The surface covered by the binder on this target, a bacterial DUF2237 domain-containing protein, consists mostly of loops, in which aromatic side chains lie among polar and charged groups. The binder is a 93-residue minibinder that meets this surface with its first helix, a long loop and three strands.

Target sequence: MDHELNVLGTPLEPCCYAPMTGYFRDGFCRTIQEDTGTHVVCAIVTEDFLEYTKSKGNDLSTPLPYWNFPGLSPGDKWCLCVSRWLEVERVGKAPNILLEATHAKALQYVSLEVLRKYEFVIPK

Starting binder sequence: GPPYPISEELVKKIVERFGVQPNIPPDQQNQANFLYKGIRVVIDREGENVHNIRARYDGEKRLVEVTIESSDAEDVVRVVEEAIEEVERLHAQ

Here is the predicted structure of the unmutated complex.
């Protein structure tokens, strides 16, 4: 469990504890076979992403307390389903990602070359 | 997506019985997971009255899997508790 790797081949780092993200709600973009959405892409969500993904049936803005889901605001970090990240990437609305917090399993669906284009860049 | 989201009643009964809030992905609402005494439980609602329960110690391959057909959320929670007890029993041997 603690030996899981990110897309860079180093130990997986936490994505976010506030909001508490991850399929397990433990702050890490970890996955298991039962996680068919493969919630492994640690993204910094934007207003454009949240609006677009909602229009495609993926409402991440509305809190769902019975689902232990807080609802997201722009700037929040969250472990996204790989297919939903790819959906927004195709239309130019992909949020930037934290590669160190993105699980290596993402590479089964998208190349590191593509992912690096969206690496979150620390401002000067 | 699947037409059978995990019910609020089932969530409430899980909280009452186990003292933990189950996690339901907003984009995969037919599935709940939680951790209880080191045991990961995954519940899939596969039909209106059909739930599949998988339980195992976190990180282990040996699992207990049960499917129950019942309209009563209390029956589903009882089967979850039985699956957890069976995992504990197998581990103790």
């Amino acid at each position: 469990m603690d030996h899981e790797l990110n897309v860079l081949g180093t130990p997986l780092e936490p994505c976010c504890y506030a909001p508490m993200t991850g399929y397990f709600r433990d702050g890490f973009c970890r996955t298991i076979q039962e996680d068919t959405g493969t919630h492994v892409v640690c993204a910094i969500v934007t207003e454009d992403f949240l609006e677009y993904t909602k229009s495609k049936g993926n409402d991440l803005s509305t809190p769902l307390p019975y689902w232990n889901f807080p609802g997201l605001s722009p700037g929040d970090k969250w472990c996204l389903c790989v297919s939903r990240w790819l959906e927004v990437e195709r239309v130019g609305k992909a949020p930037n990602i934290l590669l160190e917090a993105t699980h290596a399993k993402a590479l089964q669906y998208v190349s590191l070359e593509v992912l690096r284009k969206y690496e979150f860049v620390i401002p000067k | 997506g699947p037409p059978y989201p995990i019910s609020e009643e089932l969530v409430k009964k899980i909280v009452e019985r186990f003292g933990v809030q189950p996690n339901i992905p907003p984009d995969q609402q037919n599935q709940a997971n939680f951790l209880y005494k080191g045991i990961r439980v995954v519940i899939d609602r596969e039909g209106e009255n059909v739930h599949n329960i998988r339980a195992r110690y976190d990180g282990e391959k040996r699992l207990v899997e049960v499917t129950i057909e019942s309209s009563d959320a209390e029956d589903v929670v009882r089967v979850v508790e039985e699956a957890i007890e069976e995992v504990e029993r197998l581990h103790a041997q």

All structures and binding effects described here are computed rather than measured, and may be mistaken. Each variant is compared with the parent sequence, the best design up to that point, and edits always refer to the binder.

## Variant 1: R40D

Binder R40, on the second strand, rests against target F24. The predicted consequence of R40D is weakened binding. No reliable pose emerges, but aspartate is probably too short and polar to cover the phenyl ring as arginine does.

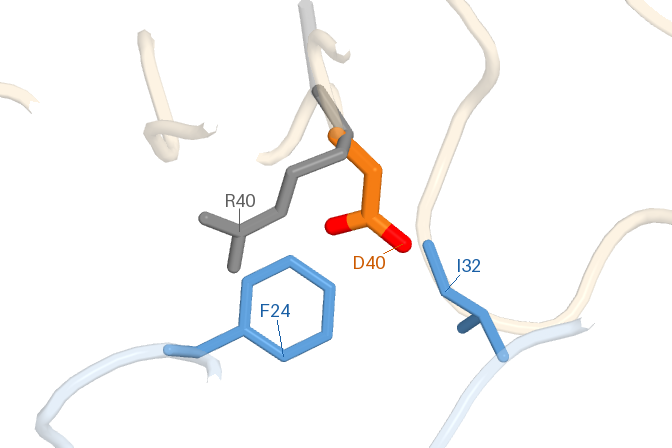
R40D beside target F24 and I32, with the old side chain in gray, the new one in orange and target residues in blue. In every panel, a dashed line is a polar contact in that particular model; the discussion ignores those that don't recur across predictions.

## Variant 2: Q29I+Q31R

Binder Q29, in the long loop, contacts target W67, while binder Q31, on the first strand, hydrogen-bonds to target Y23 and the E34 backbone. Introduced into the binder, Q29I+Q31R gives a predicted affinity that is severely compromised. The new contacts are uncertain. Loss of the glutamine's hydrogen bonds is a plausible cause, although the two edits cannot be separated.

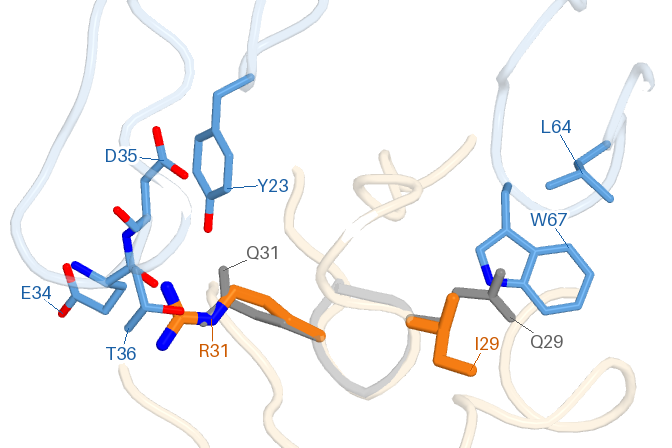
Q29I+Q31R laid onto the parent sequence's pose, near target Y23, E34, L64 and W67.

## Variant 3: G59Y

Binder G59 lies in a loop and has no persistent contact with the target. G59Y is predicted to hurt binding. The complex is not modelled with confidence, and contacts do not explain the result. The loop may need a backbone conformation that glycine adopts more easily.

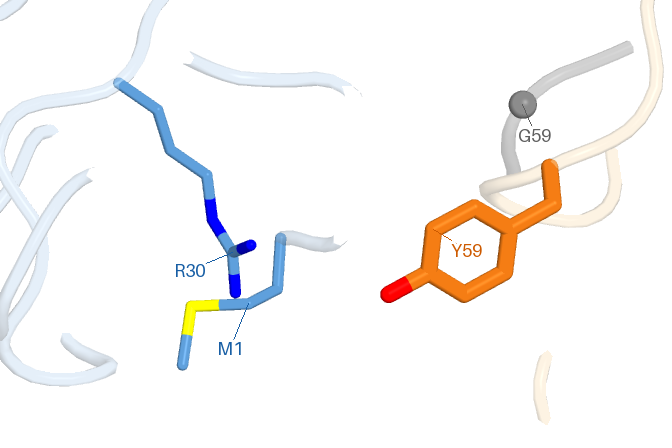
G59Y with target M1 and R30.

## Variant 4: P22E+Q31M

Binder P22, in the long loop, only grazes target Y66, W67 and N68, whereas binder Q31 bonds to target Y23 and E34. As far as predicted binding goes, P22E+Q31M is detrimental. No dependable pose is obtained. Methionine cannot reproduce the amide's hydrogen bonds, and removing proline may loosen the loop; either could contribute.

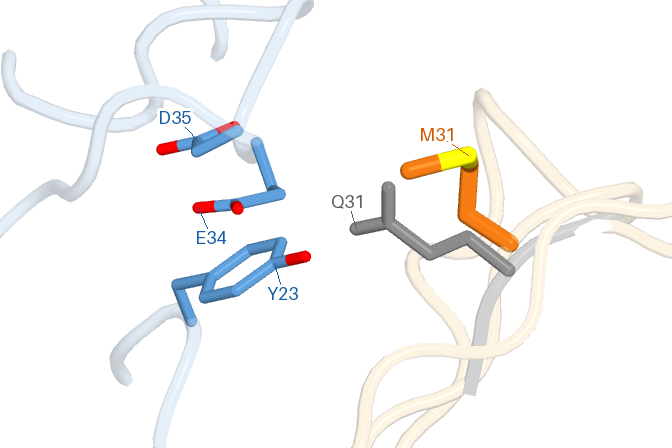
Q31M with target Y23, E34 and D35.

## Variant 5: N33L

On the first strand, binder N33 lies against target Y23 and hydrogen-bonds to its backbone. The binder bearing N33L is expected to hold the target far less well than the parent sequence. Its placement is unresolved, but leucine is similar in size and lacks the amide, which suggests that the hydrogen bond matters.

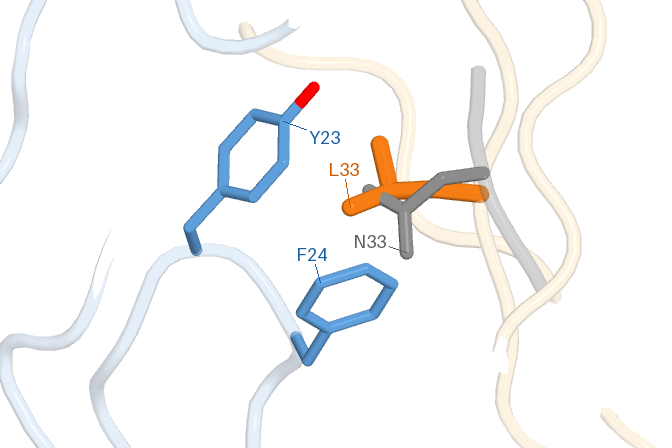
N33L with target Y23 and F24.

## Variant 6: N23P+I24Q

In the long loop, binder N23 touches target R25 and hydrogen-bonds to target N68 and the F24 backbone. Binder I24 leans on target W67 and pairs with its backbone. The computed consequence of N23P+I24Q is weaker binding. The bound arrangement is unclear. Proline removes hydrogen-bonding groups and glutamine makes a nonpolar contact polar, so either edit may be responsible.

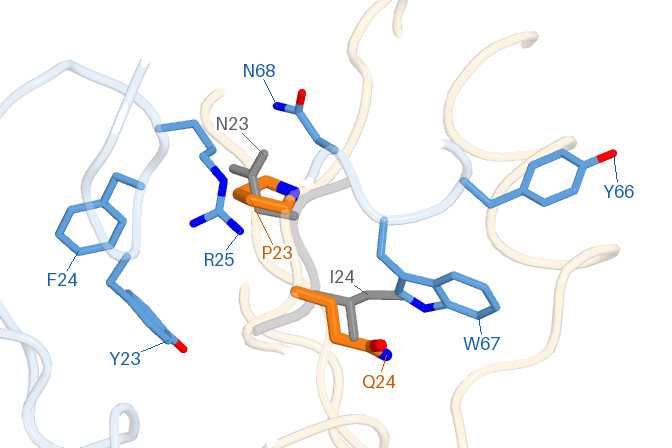
N23P+I24Q with target F24, R25, W67 and N68.

## Variant 7: Q31K

Binder Q31 bridges target Y23 and the E34 backbone through hydrogen bonds. Introduced alone, Q31K gives a sharply reduced predicted affinity. No convincing pose results, despite the nearby acidic side chain. Lysine only donates hydrogen bonds, and the losses in every variant replacing Q31 are consistent with a need for an amide that also accepts them.

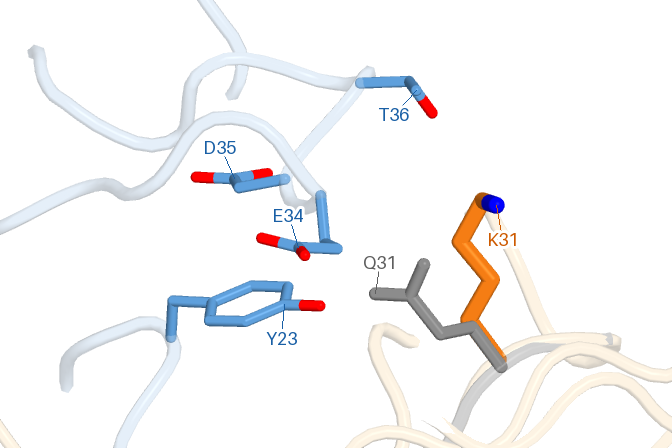
Q31K with target Y23, E34, D35 and T36.

## Variant 8: I24V

Binder I24 meets target W67 through side-chain packing and a backbone hydrogen bond. I24V is predicted to help binding, and it enters the parent sequence. Valine keeps both interactions and adds a hydrogen bond from its backbone to target R25. Target W67 also gains packing from binder P5 and a hydrogen bond from the binder's I6 backbone. The smaller side chain may let the N-terminal segment approach the tryptophan.

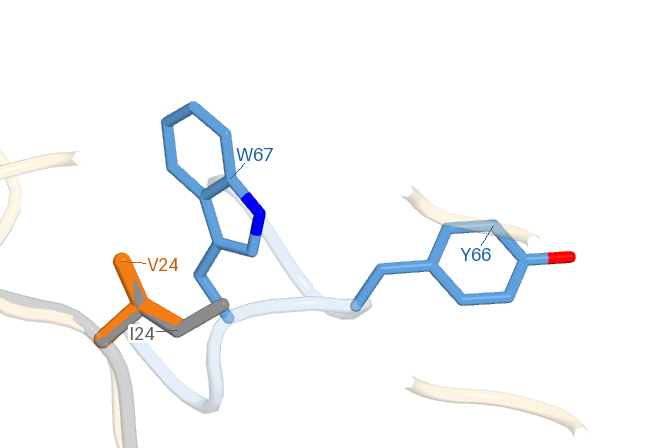
I24V with target Y66 and W67.

## Variant 9: I6P

Binder I6, in the N-terminal loop, hydrogen-bonds through its backbone to target W67. For modelled binding, I6P is strongly detrimental. Proline makes only glancing contact with the tryptophan, and binder Q31 loses its packing against target E34. The ring removes the backbone NH and restricts the chain, either of which could explain the missing hydrogen bond.

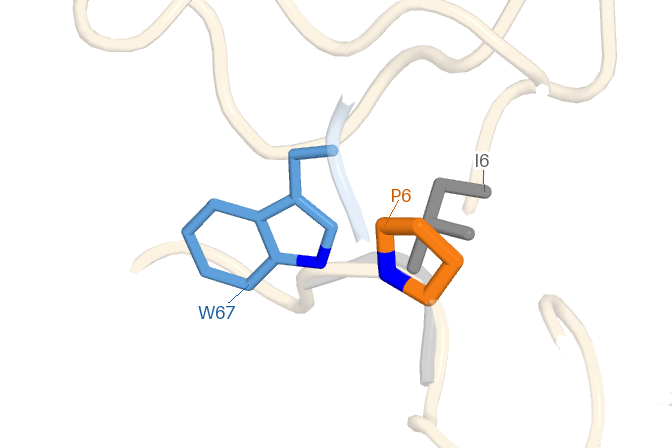
I6P with target W67.

## Variant 10: V24M

Binder V24 sits against target W67, and its backbone bonds to target R25 and W67. The binder bearing V24M is predicted to bind less well than the parent sequence. Methionine retains these interactions, but binder P5, I6 and Q29 lose theirs with the tryptophan. The longer side chain probably crowds its neighbours away.

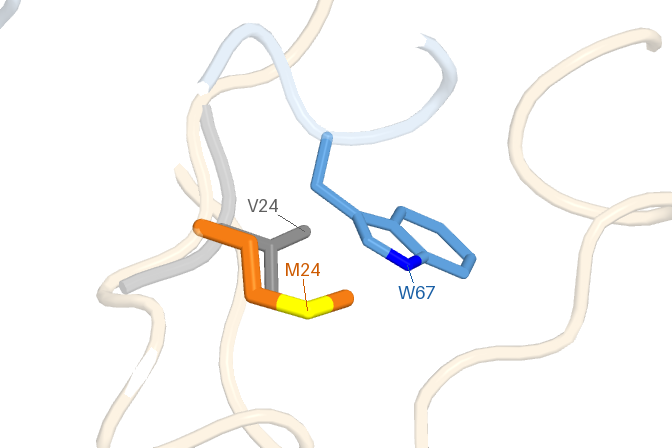
V24M with target W67.

## Variant 11: P26W

Binder P26, in the long loop, nestles against target L60 and F69. The expected consequence of P26W is greatly weakened binding. The variant cannot be placed reliably. Tryptophan is likely too large for this hydrophobic site, and the loop also loses proline's rigidity.

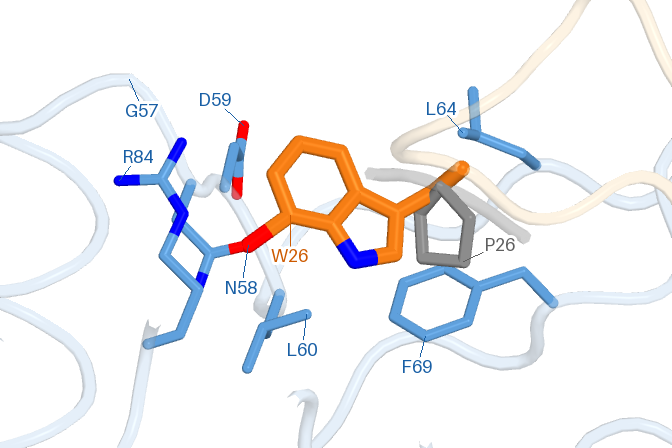
P26W with target N58, L60, L64 and F69.

## Variant 12: D27K

Binder D27, in the same loop, touches and hydrogen-bonds to target H39. Once introduced, D27K gives a computed affinity that is much lower. There is no trustworthy pose, but the result suggests that the site prefers a negative charge or a hydrogen-bond acceptor, and the lysine side chain supplies neither.

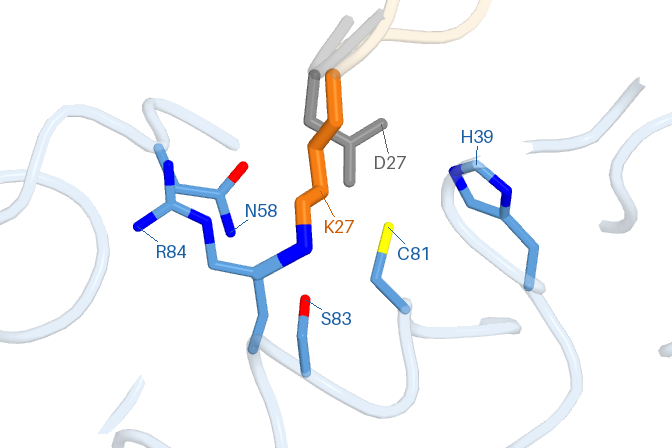
D27K with target H39, N58, C81 and R84.

## Variant 13: V24W

Binder V24 combines packing against target W67 with backbone bonds to target R25 and W67. V24W is predicted to hurt binding severely. The new ring contacts target L64 and W67, but the backbone pairing with W67 disappears, as does the bond from binder N23 to target N68. The binder's N-terminal contacts also rearrange. Bulk at this position appears to disturb the loop more than extra packing can repay.

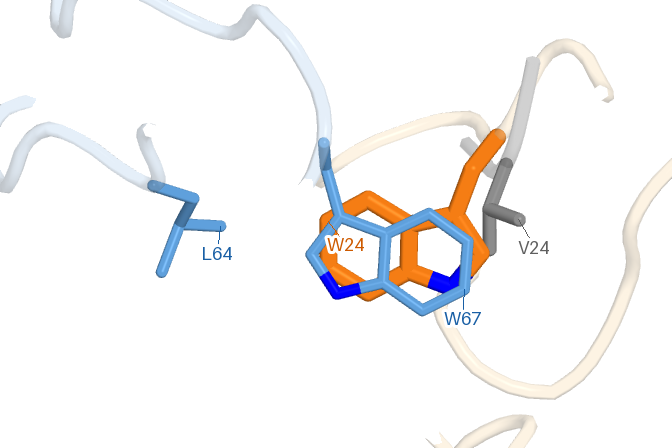
V24W with target L64 and W67.

## Variant 14: S7T+V11G

Binder S7, in the N-terminal loop, has no stable target contact, and binder V11, in the first helix, rests on target Y66. In terms of predicted binding, S7T+V11G is highly beneficial, and both edits are carried forward.

Neither new residue makes much contact. Instead, binder I6 packs against target W67, while target Y66 gains packing from binder Q21 and a hydrogen bond from the binder's K12 backbone. The earlier P5 contact and I6 backbone bond are lost, along with Q21 packing against target N68. Removing the valine side chain may let the helix settle closer, although neither edit is tested alone.

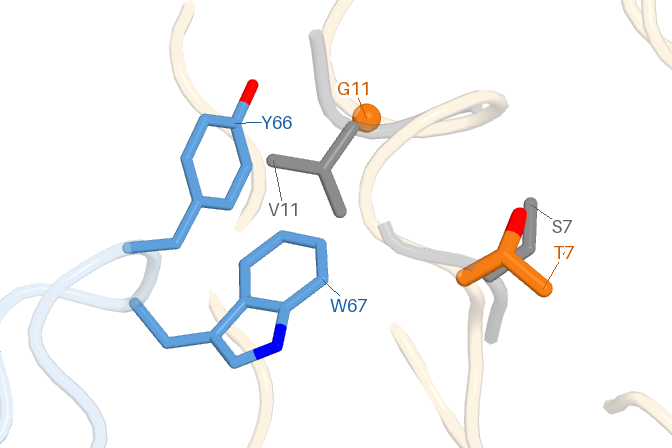
S7T+V11G with target Y66 and W67.

## Variant 15: R40F

In the parent sequence, binder R40 now lies across target F24 and I32. The binder bearing R40F is expected to bind about as well as the parent sequence, which stays unchanged. Phenylalanine covers the same residues, suggesting that nonpolar surface matters more here than positive charge.

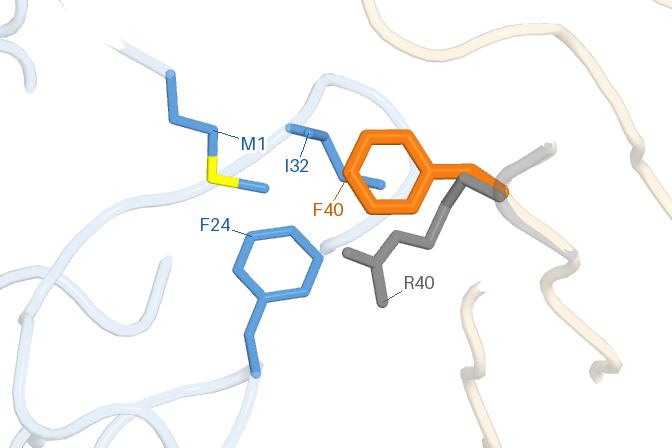
R40F with target M1, F24 and I32.

## Variant 16: D27E

Binder D27 engages target H39 by packing and a hydrogen bond. The predicted consequence of D27E is strengthened binding, and the edit joins the parent sequence. Glutamate leaves the histidine, hydrogen-bonds to target N58 and the C81 backbone, and lies against target N58, L60, L80 and C81. The extra methylene seems to carry the same charge to partners beyond aspartate's reach.

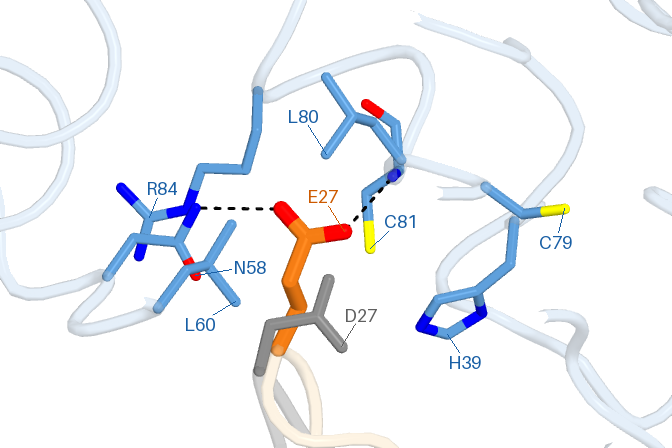
D27E with target H39, N58, L60, L80 and C81.

## Variant 17: R40Y

Binder R40 covers target F24 and I32. Placed in the binder, R40Y gives a modelled affinity that is compromised. Tyrosine keeps this packing and adds a hydrogen bond to target R30, while binder E27 gains one to target H39. However, binder N23, V24 and E27 lose contacts with target F24, R25 and L80, respectively. Since phenylalanine is tolerated, accommodating the hydroxyl may shift the binder at the long loop's expense.

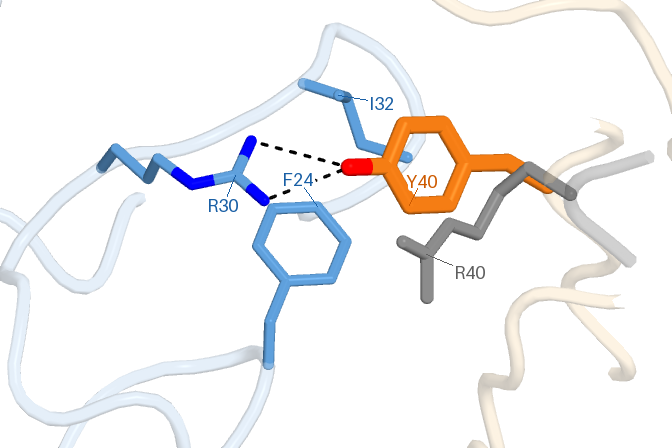
R40Y with target F24, R30 and I32.

## Variant 18: I6L+T7K

Binder I6 rests against target W67, which binder T7 only brushes. As far as computed binding goes, I6L+T7K is markedly detrimental. The edited residues make similar contacts, but binder K12 and Q21 lose their hydrogen bonds with target Y66, and Q21 bonds to the target's P65 backbone instead. A shift along this target loop may underlie the loss, which cannot be assigned to either edit.

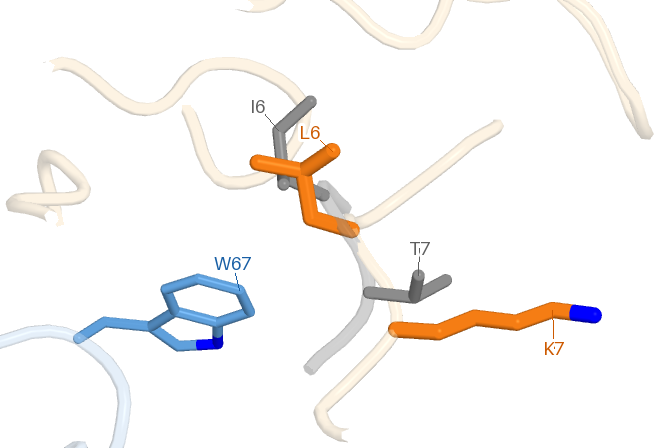
I6L+T7K with target W67.

## Variant 19: K12I+H51Y

Binder K12, in the first helix, meets target Y66 through packing and a backbone hydrogen bond. Binder H51, on the third strand, has no lasting target contact. The binder bearing K12I+H51Y is predicted to hold the target about as well as the parent sequence, and the edits are not retained. Isoleucine preserves both interactions and the new tyrosine stays unengaged, so the lysine's charge appears dispensable.

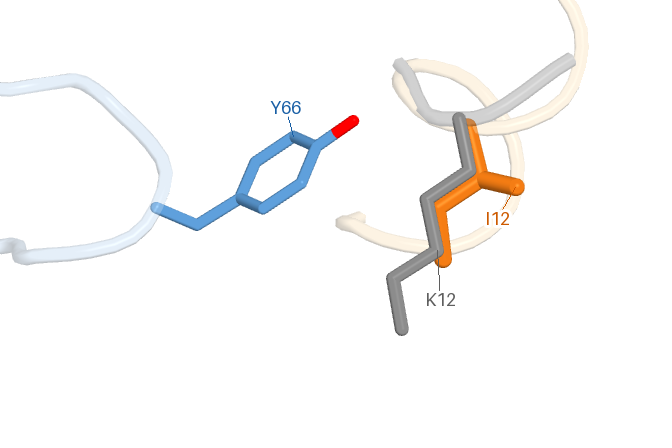
K12I with target Y66.

## Final design and interface preferences

The best design is variant 16, which carries S7T+V11G+I24V+D27E. It has a confidently modelled interface and is predicted to bind far better than the starting binder.

Final binder sequence: GPPYPITEELGKKIVERFGVQPNVPPEQQNQANFLYKGIRVVIDREGENVHNIRARYDGEKRLVEVTIESSDAEDVVRVVEEAIEEVERLHAQ

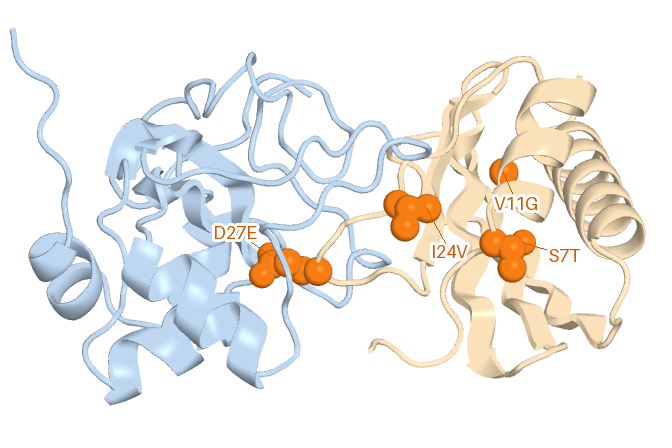
The final complex, with the target in pale blue, the binder in pale orange and side chains that differ from the start as orange spheres.

The predictions favor a closely fitted binder loop at positions 21 to 29. Position 24 does best with a compact valine against target W67, position 26 with proline against target L60, F69 and W78, and position 27 with a glutamate that reaches target N58 and C81. On the adjoining strand, they favor keeping the amides of binder Q31 and N33, which between them hydrogen-bond to target Y23 and E34.

Around target Y66 and W67, the preferred binder combines isoleucine at position 6 with threonine at 7 and glycine at 11, and the backbone of its first helix bonds to the tyrosine. Binder position 12 accepts lysine or isoleucine, and position 40 accepts arginine or phenylalanine over target F24 and I32. The salt bridge from binder R56 to target E34 is present in both starting and final designs, but its contribution is untested.

The predictions disfavor larger side chains at binder positions 24 and 26, lysine at 27 or 31, leucine at 33, proline at 6, aspartate or tyrosine at 40, and tyrosine at 59. Overall, they favor side chains sized to leave the surrounding hydrogen bonds intact over those that add a contact while displacing their neighbours.